The target was probable small nuclear ribonucleoprotein G.

Target sequence: MSKAHPPEVKKYMDKRMMLKLNGGRAVTGILRGFDPFMNVVLDDTVEECKDNTKNNIGMVVIRGNSIVMVEALDRV

Starting nanobody: EVQLVESGGGVVQPGRSLRLSCAASGFTFSDYTRHWVRQAPGKGLEWIGNIWSDGSTFYNPSLKSLVTISRDDSTNTLYLQMNSLRAEDTAIYYCARLIEITDDTSGSDGKSYWGKGTLVTVSS

Every structure and outcome described here was predicted by a model, not measured in an experiment.

In round 1, F58T+L98Y was predicted to bind far more weakly than the template (the best design so far, here the starting nanobody). The binder's F58, in CDR2, had rested on target D35 and P36, and its L98, in CDR3, on target M59 and V61. The variant could not be placed reliably, so its contacts were unknown.

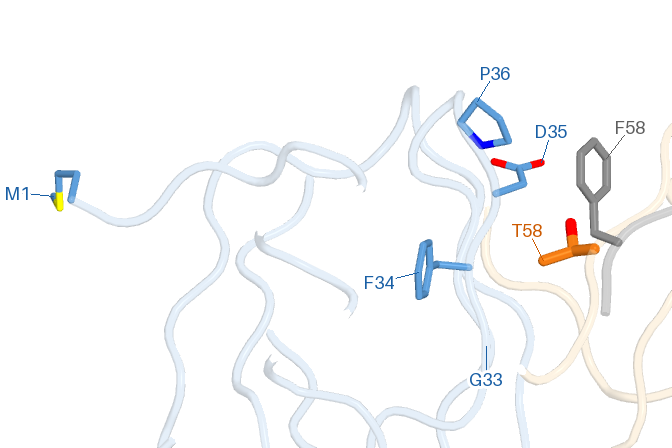
F58T near target F34, D35 and P36, with the old side chain gray, the new one orange and target residues blue. Dashes in these pictures mark polar contacts in a single prediction; only those that persist from model to model count as bonds in the text.

Round 2 set L98V+I99M against the template: modelled binding was weaker. Binder I99 had touched target V60 and paired its backbone with V61, on a target strand. No dependable structure emerged, but a shorter valine and a more flexible methionine may have loosened that fit.

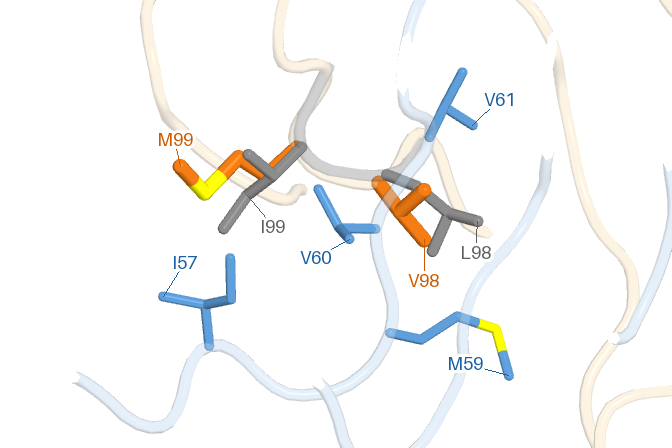
L98V and I99M beside target M59, V60 and V61.

Predicted binding after round 3, L98V+I101E+S112M, was much weaker. Binder I101 had lain against target I62 and made backbone hydrogen bonds with V61 and R63, while binder S112 only grazed target M59. Burying a glutamate there would probably be costly, though the variant's position was uncertain.

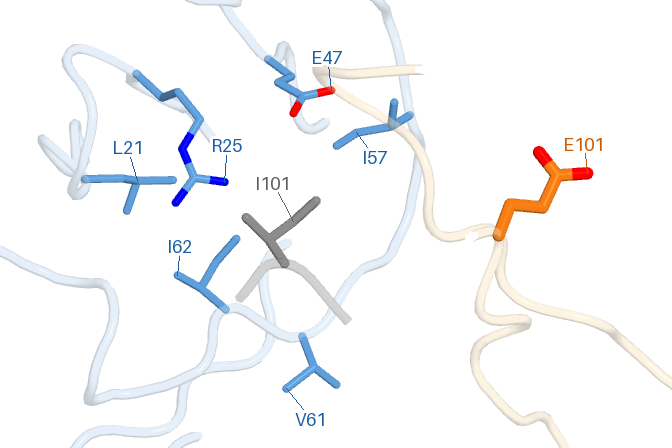
I101E, laid onto the template's pose, near target L21, E47 and I62.

In round 4, L98I+E100D+S112D was predicted to weaken binding greatly. E100, in the binder's CDR3, had contacted target V61 and formed a salt bridge with R63. Aspartate keeps the charge with less reach, but without a trustworthy structure the loss went unexplained.

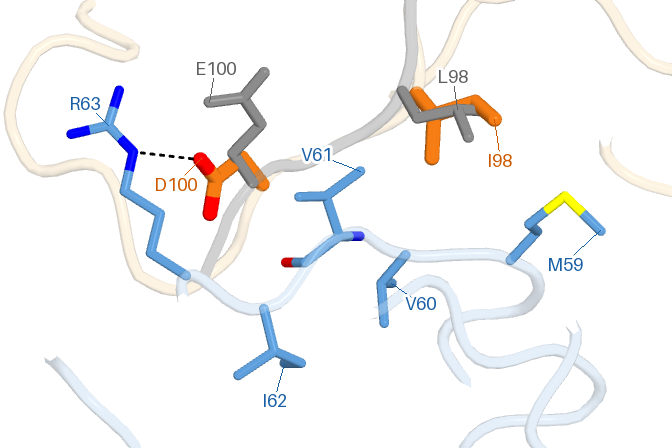
L98I and E100D along target M59, V61 and R63.

Round 5 compared F58I+L98F with the template: the variant was expected to bind less tightly. Binder I58 kept target D35 but lost P36, while binder F98 added target V60 to leucine's contacts. Aromatic rings stack well on proline, so losing that pairing may have outweighed the extra contact.

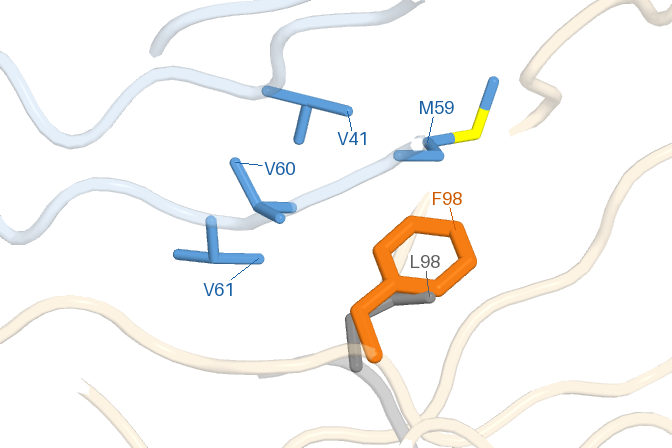
L98F among target V41, M59, V60 and V61.

Computed binding after round 6, L98F+E100R+T102V, was far weaker. Binder T102 had leaned on target R63 and made a backbone hydrogen bond to R25. The new contacts could not be resolved, but arginine at binder position 100 would plausibly repel the target R63 that glutamate had attracted.

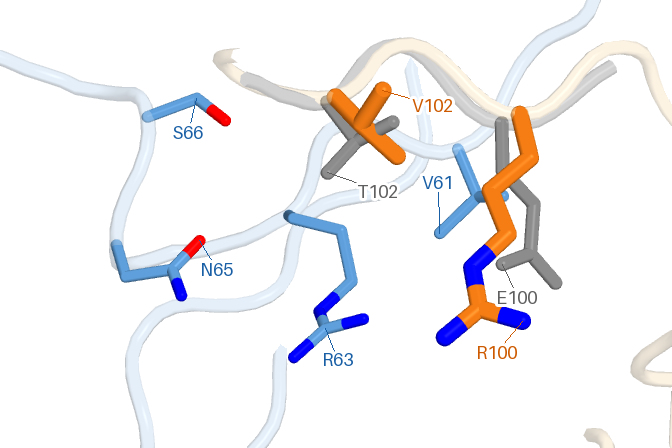
E100R and T102V near target V61, R63 and N65.

In round 7, W52H+D103S was predicted to strengthen binding greatly. In CDR2, binder H52 kept tryptophan's hydrogen bond to target D35 but gave up contact with N39 and R63. In CDR3, binder S103 retained a backbone hydrogen bond to target S66, added one to R25 and touched N22. Binder I101 also gained target I57 and V60. A small, neutral residue at 103 may have let the loop settle better, although neither edit was tested alone. This variant became the template.

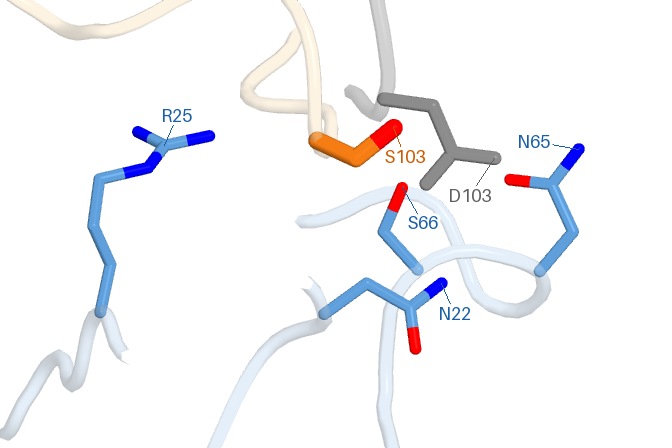
D103S among target N22, R25, N65 and S66.

Round 8 set L98Y+S112H against the new template: modelled binding was much weaker. Both binder positions had sat beside target M59. Two bulky rings may have crowded that spot, but there was no reliable structure to confirm it.

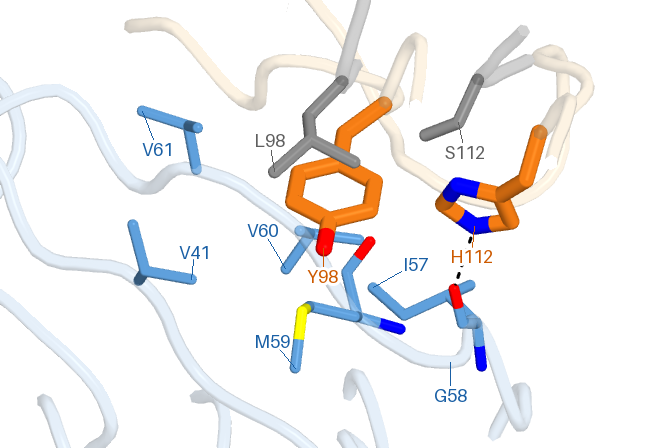
L98Y and S112H around target M59, V60 and V61.

Predicted binding after round 9, R34M+H52W+S103P, was stronger. The binder's restored W52 now lay against target F37 instead of bonding to D35, and binder F58 reached F37 too. Binder P103 made a backbone hydrogen bond to target N22 and nestled against the helical N65 and S66, while M34 in CDR1, like the arginine before it, had no lasting target contact. Aromatic clustering and a stiffer loop could both have helped. All three edits were carried forward.

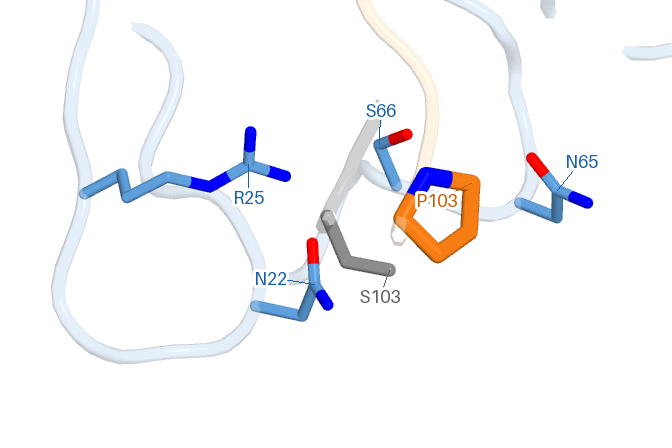
S103P beside target N22, N65 and S66.

In round 10, F58L+E100G was predicted to weaken binding sharply. The edits removed the binder's ring against target D35, P36 and F37, along with its salt bridge to R63. Either loss could have mattered, and the variant's placement remained unclear.

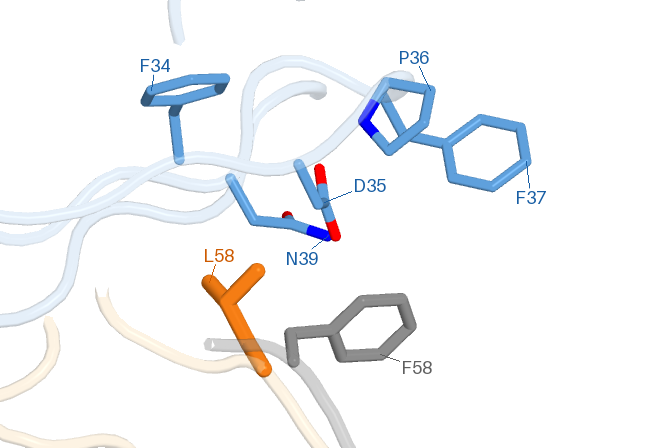
F58L next to target D35, P36 and F37.

Round 11 compared E100Q+G107D with the template: the variant was expected to bind far less tightly. Binder Q100 still touched target V61 and R63 but lacked the salt bridge. Binder G107, in CDR3, had made a backbone hydrogen bond to target E47, whereas D107 put a negative charge beside it. An attraction had apparently been traded for a repulsion.

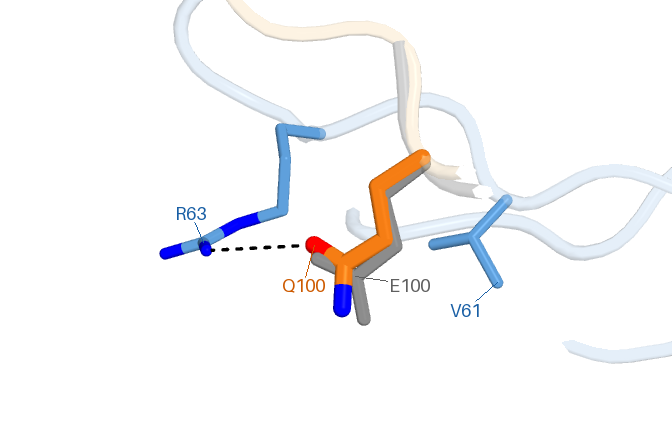
E100Q facing target V61 and R63.

Computed binding after round 12, E100L+G107A, was much weaker. Binder L100 preserved contact with target V61 and R63, and binder A107 touched target I57 in place of the bond to E47. Nonpolar contact seemed a poor substitute for the lost salt bridge and hydrogen bond.

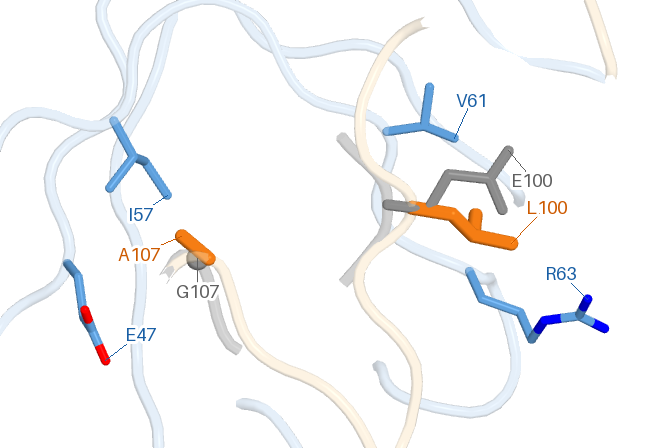
E100L and G107A with target E47, I57, V61 and R63.

In round 13, E100Q+T105Y was predicted to weaken binding. Binder Y105, in CDR3, kept threonine's backbone hydrogen bond to target R25, while binder Q100 replaced the salt bridge to target R63 with a hydrogen bond. That bond, and the absence of a new charge beside target E47, may explain why the loss was milder than in round 11.

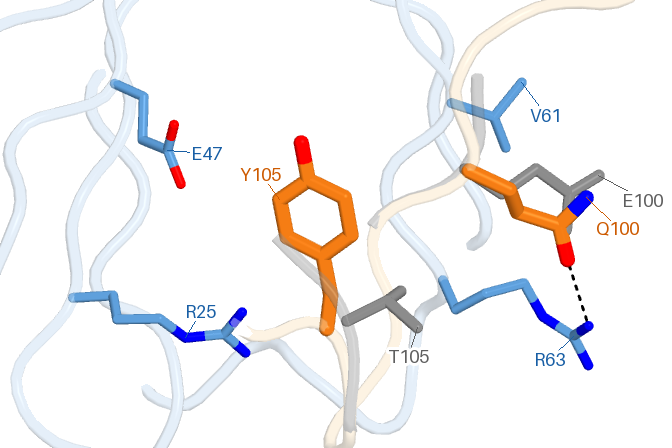
E100Q and T105Y with target R25, E47 and R63.

Round 14 set L98V+I101E against the template: modelled binding was far weaker. Together, binder L98 and I101 had covered the target's hydrophobic stretch from M59 to I62. The new complex was too uncertain to interpret, but shrinking one side chain and charging the other probably spoiled that match.

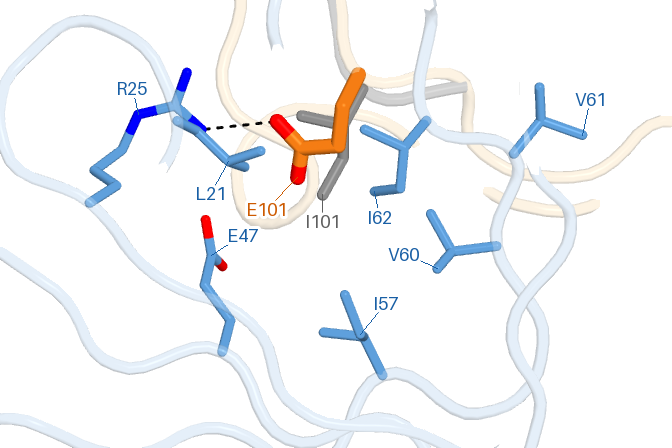
I101E near target E47, V60 and I62.

Predicted binding after round 15, I99V+S106D, was stronger. Binder V99 preserved isoleucine's contact with target V60 and its backbone pairing with V61. In CDR3, binder S106 had only brushed target R25 and E47, but D106 formed a salt bridge with R25, and binder S108 gained a backbone hydrogen bond to E47. These gains seemingly outweighed placing aspartate near that glutamate. Both edits entered the template.

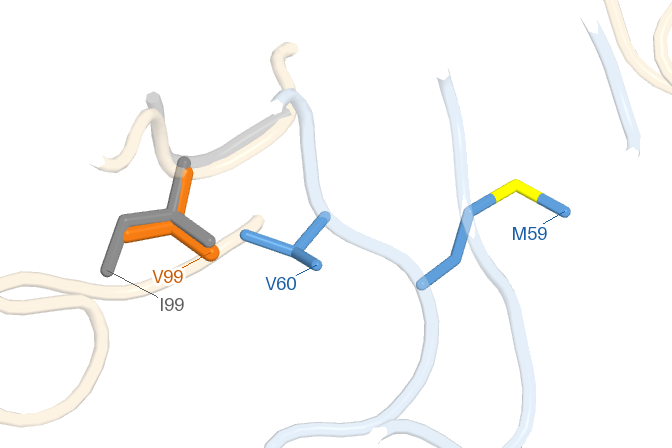
I99V beside target M59 and V60.

In round 16, E100D+I101L was predicted to weaken binding greatly. Binder D100 held the salt bridge to target R63 but no longer reached V61. Binder L101 lost its backbone pairing with target R63, despite gaining a bond to R25, and binder W52 and P103 also shed contacts. Preserving charge and hydrophobicity was apparently not enough when length and branching changed.

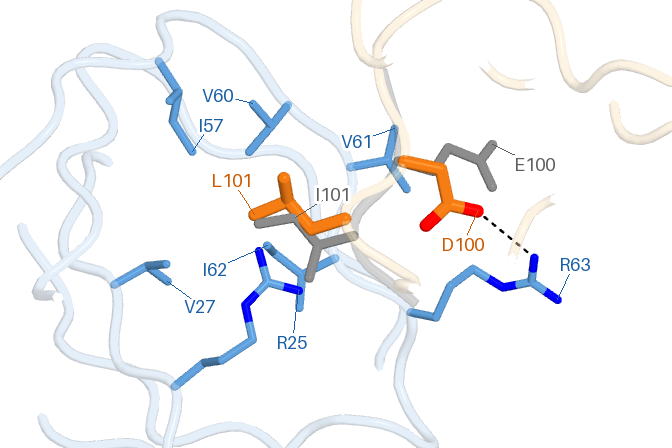
E100D and I101L along target V60, V61, I62 and R63.

Round 17 compared L98I+D106V with the template: the variant was expected to bind much more weakly. Binder I98 added contact with target V60, but binder V106 lost the salt bridge to target R25 and held no steady contact. Binder G107 also lost its bond to target E47, suggesting that this part of the loop had loosened.

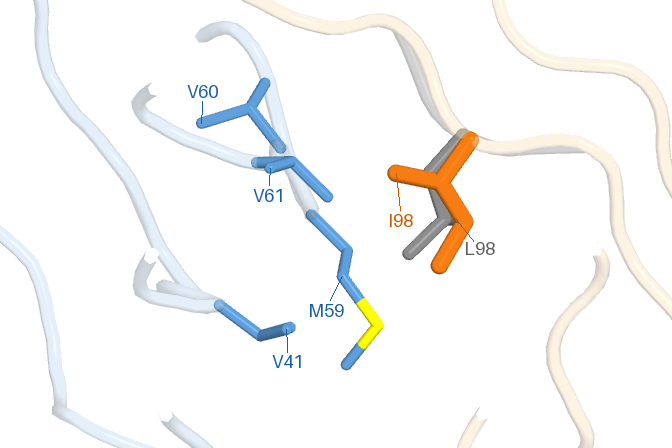
L98I among target V41, M59, V60 and V61.

The best design overall was the round 15 variant, which differed from the start by R34M+I99V+D103P+S106D. It was predicted to bind far more strongly than the starting nanobody, and its interface was modelled with confidence.

Final sequence: EVQLVESGGGVVQPGRSLRLSCAASGFTFSDYTMHWVRQAPGKGLEWIGNIWSDGSTFYNPSLKSLVTISRDDSTNTLYLQMNSLRAEDTAIYYCARLVEITPDTDGSDGKSYWGKGTLVTVSS

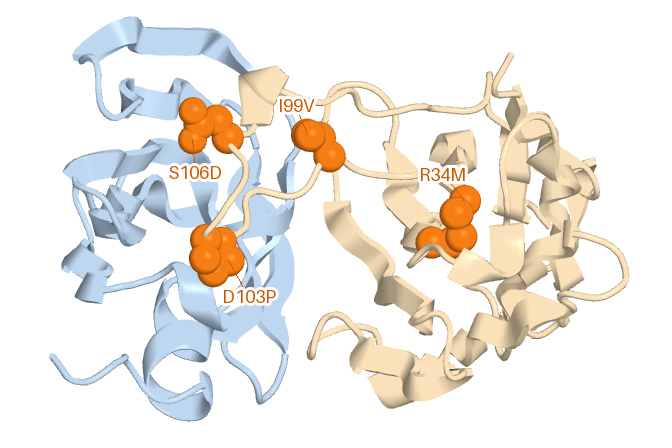
The final complex, with the target pale blue, the binder pale orange and side chains that differ from the start as orange spheres.

The predictions favored a CDR3 that paired its backbone with target V61 and R63 and covered that strand with closely fitting hydrophobic side chains: leucine at 98, valine or isoleucine at 99, and isoleucine at 101. They favored acids facing the target's arginines, with binder E100 at R63 and binder D106 at R25, and a compact, neutral proline or serine at binder position 103. Aromatics completed the interface, with binder W52 and F58 around target P36 and F37, framework W47 on target R32, G33 and V41, and framework W114 on target M59.

The binder changes to avoid were replacing L98 or I101, removing the ring at 58, altering the charge or length of E100, and putting an acid beside target E47 without a compensating positive partner. Because edits always came in groups, each of these preferences was inferred from combinations.